The target was a MmcQ/YjbR family DNA-binding protein from Bacteroidota: MEEQYFNEIRKRFCSNATEIEEGKMMSFEAIKYKRKVFAFFTGNKKMVFKLGKEFNPDTQDFDINVFNPYVKRAPFNGWFEVPYSAKEYWPTLTEKSLSLLKSEM

The starting binder was a nanobody, numbered sequentially along its chain: EVQLVESGGGLVQAGGSLRLSCAASGSVDSINTMGWYRQAPGKQRVVVASINFAGFTYYSNSVKGRFTISRDNAKNTVYLQMNSLKPEDTAVYYCWLLQNGRIPYWGQGTQVTVSS

Computed backbone of the complex, before any changes:
């Protein structure tokens, strides 16, 4: 269910813009815009989005947390994970991370 | 550089339906979001619905289940099917398009009037 919904989101984004394609972030399945990753799906069945250093997860009314794949290292600054229980936000956050990446380029 | 042409507004009795259309032309980027907001007399503009280039939608709670937004990417056109219309749906409906920035393009608006 989780991976299937991620795959649906990825397919819809890739099918509707030629600059968007499948890819990898580390070993995880990812979505890229012009060869740069902006969202991916982890083995913990969560989506991860690049939302930037200014994004505050504590102001959100849904489950979203800083992405930190390493126990003894600083988290990835500006990346946030969202569980399937908040999947209604996955498409919007995919769009938001894409917009952020486009604005930086 | 983007122009929006709205159509489909009018007068309808409560319980009826209307379908709004909005065609975008000019320098339209394939990665965009289109939508509708409305403004009733004396009120602030509020978002009604939106749909992005990949087909994902948002609806305000006041219209969820009654209104359906859709789009045709080949025509750069967004549609709003409005069913089970109520007098409180009376407003000017504005099409908008957001693509490469923070400021959307706006249409001129189309009047929707729902009589009781």
């Amino acid at each position: 269910m989780e991976e299937q919904y991620f795959n649906e989101i990825r397919k819809r984004f890739c099918s509707n813009a030629t600059e968007i394609e499948e890819g990898k972030m580390m070993s995880f399945e990812a979505i890229k815009y012009k060869r740069k990753v902006f969202a991916f799906f982890t083995g913990n069945k969560k989506m991860v989005f690049k939302l930037g250093k200014e994004f505050n997860p504590d102001t959100q009314d849904f489950d979203i947390n800083v992405f930190n794949p390493y126990v003894k290292r600083a988290p990835f600054n500006g990346w946030f994970e969202v569980p399937y229980s908040a999947k209604e936000y996955w498409p919007t956050l995919t769009e938001k991370s894409l917009s952020l990446l486009k604005s930086e380029m | 550089e983007v122009q929006l042409v709205e159509s489909g507004g009018g007068l309808v009795q409560a319980g009826g339906s209307l379908r709004l259309s909005c065609a975008a032309s000019g320098s339209v980027d394939s990665i965009n979001t289109m939508g509708w907001y409305r403004q009733a007399p004396g009120k602030q503009r509020v978002v009604v619905a939106s749909i992005n280039f990949a087909g994902f939608t948002y609806y305000s709670n006041s219209v969820k289940g009654r209104f359906t937004i859709s789009r045709d990417n080949a025509k750069n056109t967004v549609y709003l099917q409005m069913n089970s219309l109520k007098p409180e749906d009376t407003a000017v409906y504005y099409c908008w398009l957001l693509q490469n920035g923070r400021i959307p393009y706006w249409g001129q608006g189309t009047q929707v009037t729902v009589s009781s």

All structures and binding effects described here were model predictions, and experiments might show something different.

The first trial changed binder Phe53 to Trp in CDR2, and the predicted outcome for engagement of the target was a large loss. Phe53 had nestled against target Phe13, Asn16, Ala17, Ile20 and Leu98, whereas the variant could not be placed reliably. This mostly hydrophobic patch may have lacked room for the larger indole ring.

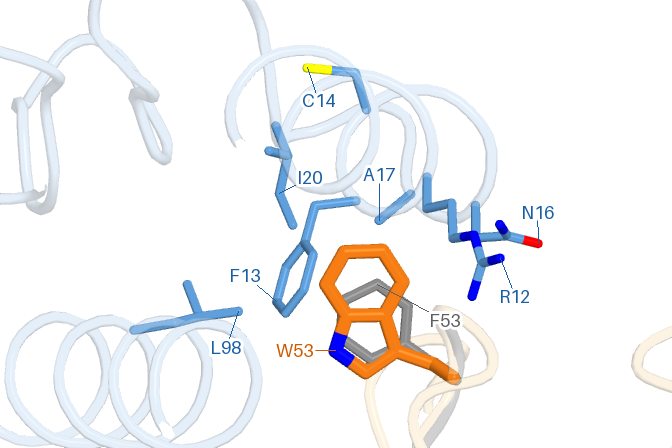
Phe53 to Trp, overlaid on the parent pose, with the old side chain gray, the new one orange and target residues including Phe13, Ile20 and Leu98 blue. Each close-up shows one of several predicted models, with close polar atoms joined by dashes; the discussion ignores those that don't recur across predictions.

Bearing Ala54 to Glu in CDR2 and Gln99 to Trp in CDR3, the binder was predicted to bind far less strongly. Ala54 had rested on target Arg12 and Phe13, while Gln99 had no steady partner. No dependable binding mode emerged. Crowding a charged group into the alanine's space was one possible cause, but the replacements were not tested separately.

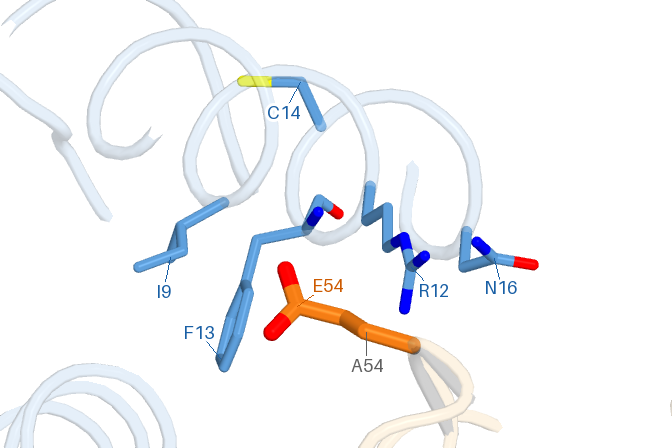
Ala54 to Glu, overlaid on the parent pose near target Arg12, Phe13 and Asn16.

After Asn52 to Thr in CDR2, the binder was predicted to bind tighter. Thr52 still lay against target Glu95, without the asparagine's hydrogen bond. The backbones of binder Asn32 and Thr33 gained hydrogen bonds to that glutamate, and the backbone of binder Ile31 gained one to target Lys102. The compact, branched threonine may have let CDR1 settle closer, outweighing the contacts lost from binder Phe53, Asn73 and Asn100 to target Leu98, Asn16 and Lys102, respectively. This variant became the parent sequence.

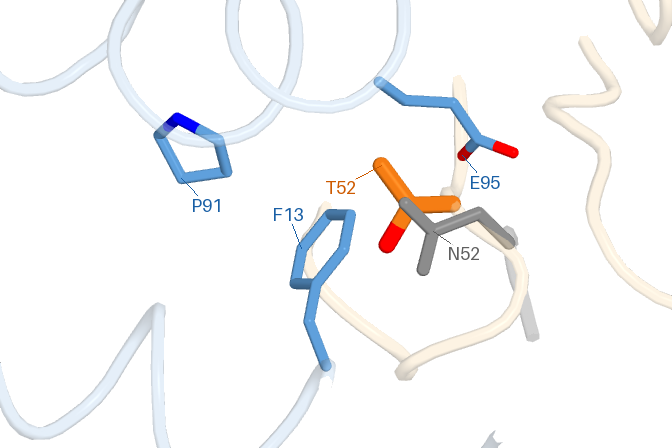
Asn52 to Thr beside target Phe13, Pro91 and Glu95.

The computed outcome of Arg102 to Leu in the binder's CDR3 was a large loss. Arginine had hydrogen-bonded to the backbone of target Leu51 and leaned on Leu100. Leucine, which has no polar tip to make that bond, instead met target Phe55, Leu93 and Lys96 with the binder in a different pose. The arginine may have helped fix the original orientation.

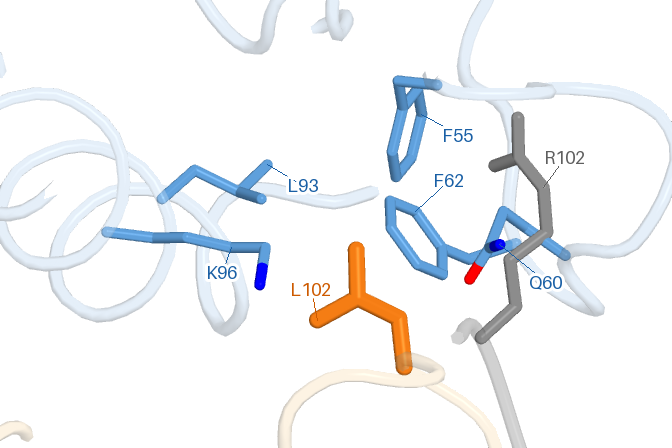
Arg102 to Leu near target Phe55, Leu93 and Lys96, with the parent overlaid on the new pose.

Carrying Asp29 to Gln in CDR1 and Gln99 to Thr in CDR3, the binder was expected to hold the target much less strongly. Both original residues had engaged target Lys102, Asp29 through a salt bridge and Gln99 through its backbone. The variant had no trustworthy pose. Removing the negative charge plausibly contributed, although the threonine could also have mattered.

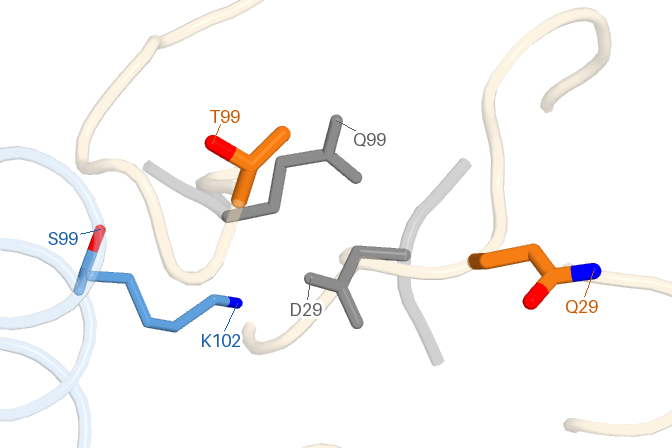
Asp29 to Gln and Gln99 to Thr, overlaid on the parent pose near target Ser99 and Lys102.

After Gly101 to Pro in CDR3, the binder was predicted to bind far more loosely. The glycine's backbone hydrogen bonds to target Ser99 gave way to simple packing against Ser99 and Leu100, and binder Phe53 lost touch with target Ala17 and Ile20. Proline lacks an amide hydrogen and restricts the backbone, either of which could have disturbed the loop.

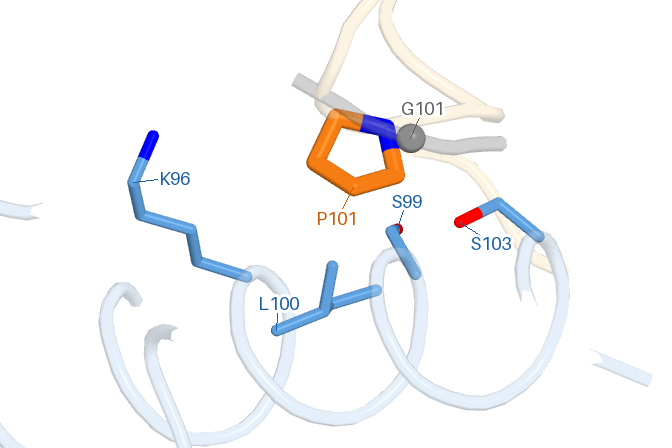
Gly101 to Pro beside target Ser99 and Leu100.

For Asn100 to Gln with Arg102 to Met, both in CDR3, the modelled outcome was a steep drop in binding. Binder position 100 exchanged its contacts with target Ser99 and Ser103 for a backbone hydrogen bond to Lys96. Methionine lay against target Phe62 and Lys96, and the arginine's bond to Leu51 was gone. The pose again shifted when arginine was removed, though here either replacement could have contributed.

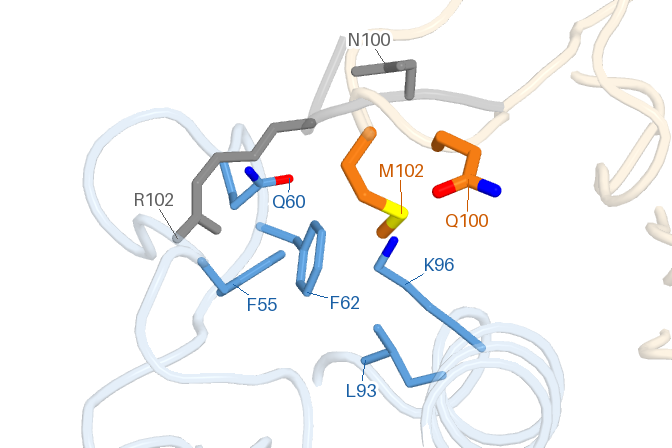
Asn100 to Gln and Arg102 to Met near target Phe62 and Lys96, with the parent overlaid on the new pose.

With Gly101 to Leu, the binder was predicted to bind much more weakly. It adopted another pose, in which leucine sat among target Leu51, Phe55, Leu93 and Lys96 and its backbone bonded to Gln60 instead of Ser99. Together with the proline trial, this suggested that the loop depended on glycine's small size or flexibility.

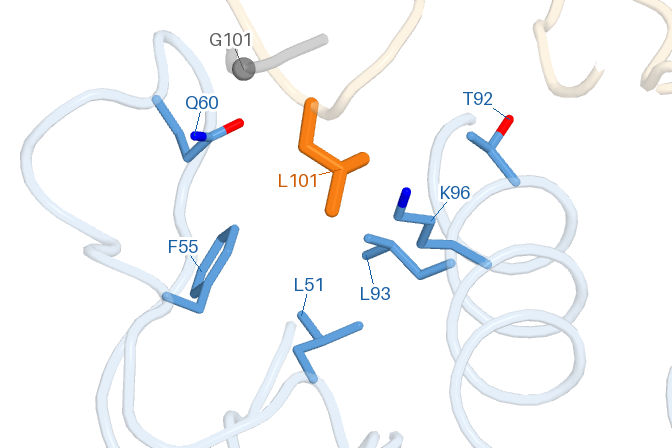
Gly101 to Leu near target Leu51, Phe55 and Leu93, with the parent overlaid on the new pose.

Following Leu98 to His and Asn100 to Asp in CDR3, the binder was expected to hold on far more loosely. Binder position 98 moved from target Ser99 to Lys96 and hydrogen-bonded to Glu95. Asp100 only grazed target Ser99 and Ser103, which asparagine had engaged. CDR1 also lost its backbone bonds to target Glu95 and Lys102, a cost that the new contacts apparently did not offset.

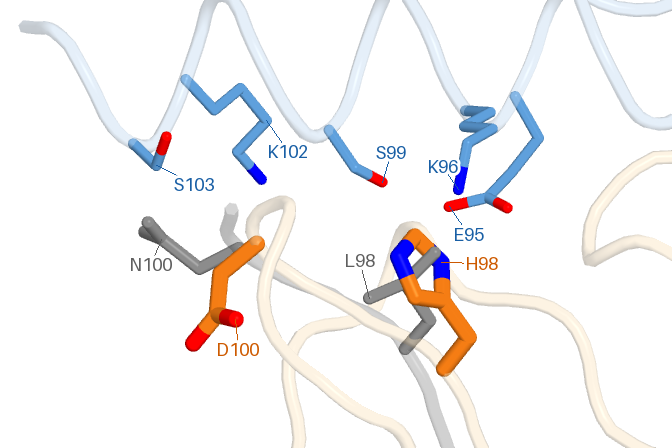
Leu98 to His and Asn100 to Asp beside target Glu95, Lys96, Ser99 and Ser103.

The predicted result of Tyr58 to Leu in CDR2 with Leu98 to Pro in CDR3 was a large loss. Leu58 kept the tyrosine's contact with target Tyr89 and added Glu88, but Pro98 left target Ser99 and found no stable partner. Binder Ile31 and Asn32 lost their backbone bonds to the target, perhaps because proline distorted the neighbouring loops.

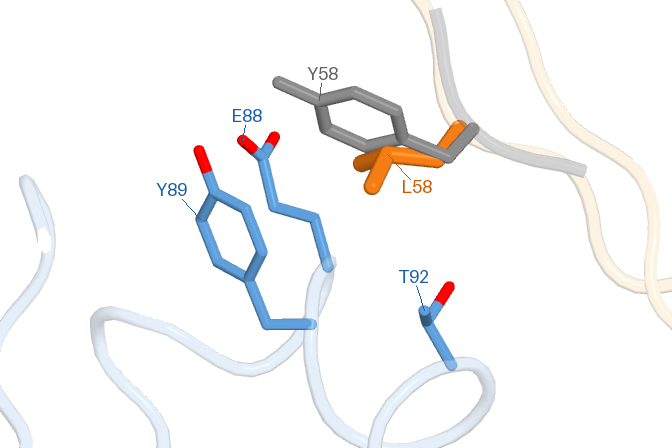
Tyr58 to Leu beside target Glu88, Tyr89 and Thr92.

Bearing Thr52 to Phe, the binder was computed to bind far less strongly. The ring retained contact with target Glu95 and reached Thr92, yet the CDR1 backbone bonds that had arrived with threonine disappeared. Since asparagine had not supported them either, a compact side chain seemed important here.

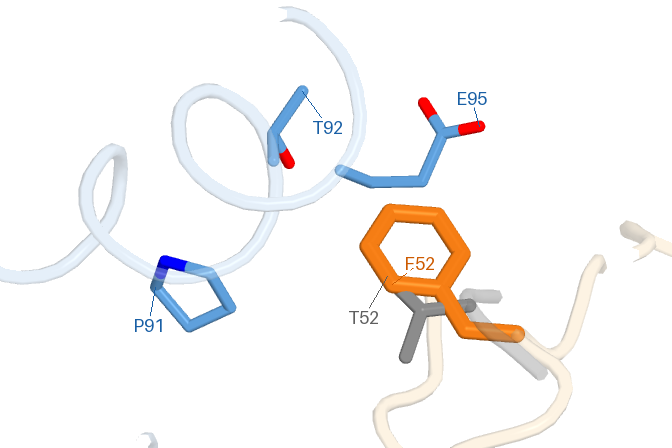
Thr52 to Phe beside target Pro91, Thr92 and Glu95.

After Ile31 to Val in CDR1, the binder was expected to bind more loosely. Valine preserved the packing against target Leu98 and the backbone bond to Lys102 but no longer reached Ala17. Isoleucine's extra carbon probably filled useful space in this hydrophobic patch.

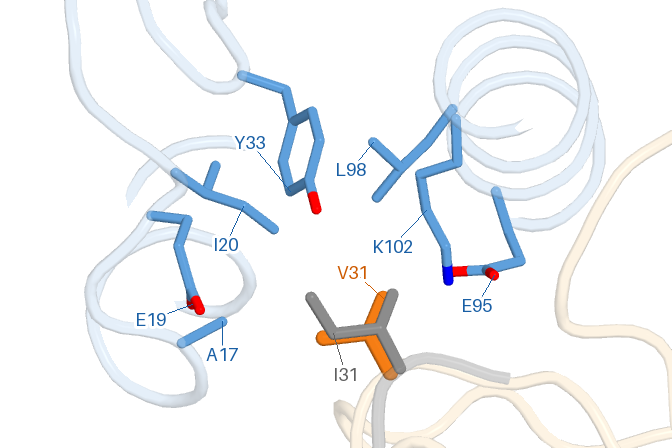
Ile31 to Val beside target Ala17, Leu98 and Lys102.

The computed outcome of Thr33 to Arg in CDR1 with Arg102 to Lys in CDR3 was a severe loss of engagement. Thr33 had bonded to target Glu95 through both backbone and side chain, and Arg102 had reached the backbone of target Leu51. The variant found no convincing placement. Despite its complementary charge, Arg33 may have been too bulky, and lysine may have substituted poorly in CDR3.

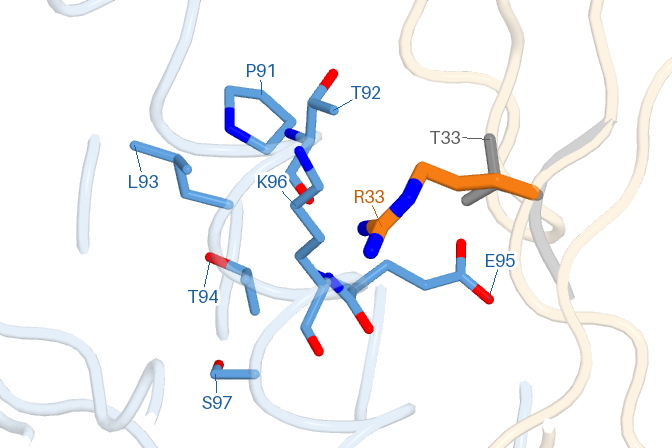
Thr33 to Arg, overlaid on the parent pose near target Thr92, Glu95 and Lys96.

Carrying Thr33 to Ser and Tyr58 to Leu, the binder was predicted to bind more strongly. Serine kept the backbone and hydroxyl bonds to target Glu95, with less packing. Leucine touched target Glu88, Tyr89 and Thr92, where tyrosine had met only Tyr89, while binder Phe56 lost a contact with target Glu8. The leucine's broader fit may have helped, although neither replacement was tested alone. Both were carried into the parent sequence.

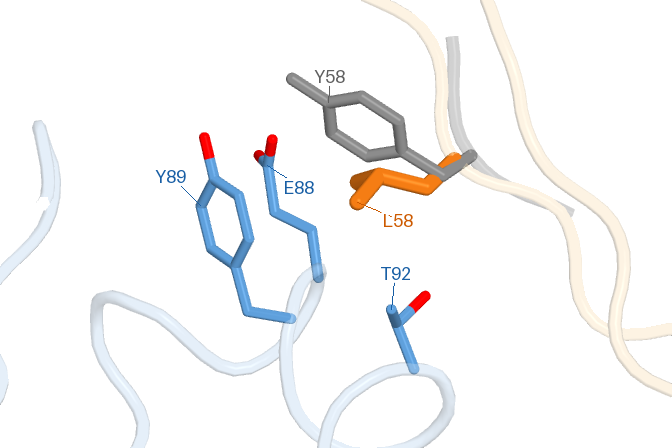
Tyr58 to Leu with target Glu88, Tyr89 and Thr92.

After Ile31 to Val and Leu98 to Arg, the binder was expected to bind less tightly. Valine again fell short of target Ala17. Arginine kept the contact with target Ser99, added Lys96 and formed a salt bridge with Glu95, but the backbones of binder Asn32, Ser33 and Phe53 lost their bonds to that glutamate. Arginine may have competed for it, though valine alone had already weakened predicted binding.

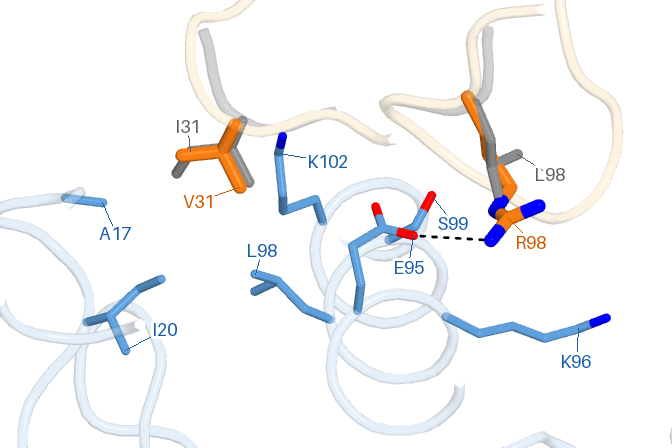
Ile31 to Val and Leu98 to Arg beside target Ala17, Glu95, Lys96 and Ser99.

The modelled outcome of Thr52 to Lys with Leu58 to His, both in CDR2, was a large loss. Thr52 had rested on target Glu95, and Leu58 on target Glu88, Tyr89 and Thr92. The variant's position was too uncertain for contacts to explain the result, but a long lysine would have been at odds with the apparent preference for a compact residue at binder position 52.

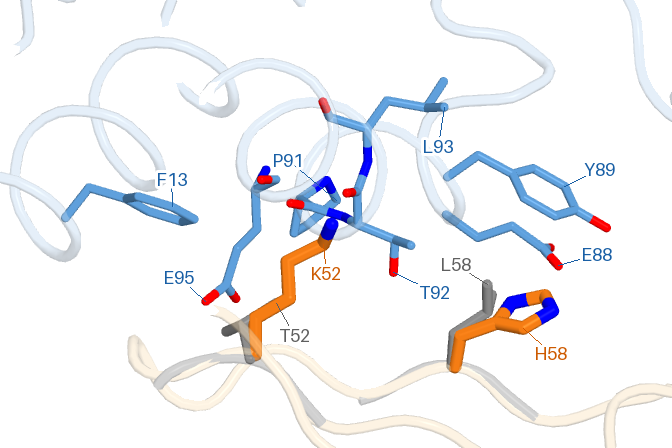
Thr52 to Lys and Leu58 to His, overlaid on the parent pose near target Glu88, Tyr89, Thr92 and Glu95.

The best design combined Thr33 to Ser, Asn52 to Thr and Tyr58 to Leu. It had a confidently modelled interface and was predicted to bind far better than the starting binder.

Its sequence was: EVQLVESGGGLVQAGGSLRLSCAASGSVDSINSMGWYRQAPGKQRVVVASITFAGFTLYSNSVKGRFTISRDNAKNTVYLQMNSLKPEDTAVYYCWLLQNGRIPYWGQGTQVTVSS

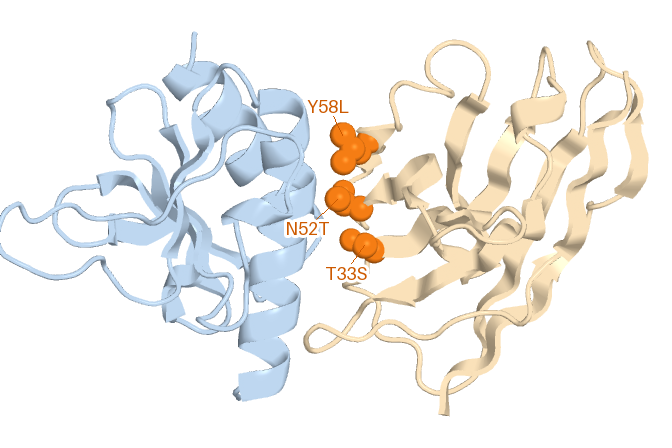
The final complex, with the target pale blue, the binder pale orange and side chains that differ from the start as orange spheres.

Overall, the predictions favored a binder that surrounded target Glu95 with backbone hydrogen bonds, supported by small hydroxyl-bearing residues at binder positions 33 and 52. Binder Ile31, Phe53, Ala54 and Phe56 supplied hydrophobic packing around target Phe13, Ala17 and Leu98, while binder Leu58 covered target Tyr89 and Thr92. Binder Asp29, Lys64 and Arg102 paired with the opposite charges of target Lys102, Glu88 and Glu54, respectively. CDR3 fared best with Leu98, Asn100 and a flexible Gly101 against target Ser99, followed by its arginine. The predictions disfavored extra bulk at binder positions 52 and 53, a shorter side chain at 31, replacement of Gly101 or Arg102, and new side-chain contacts gained at the expense of the backbone bonds to target Glu95.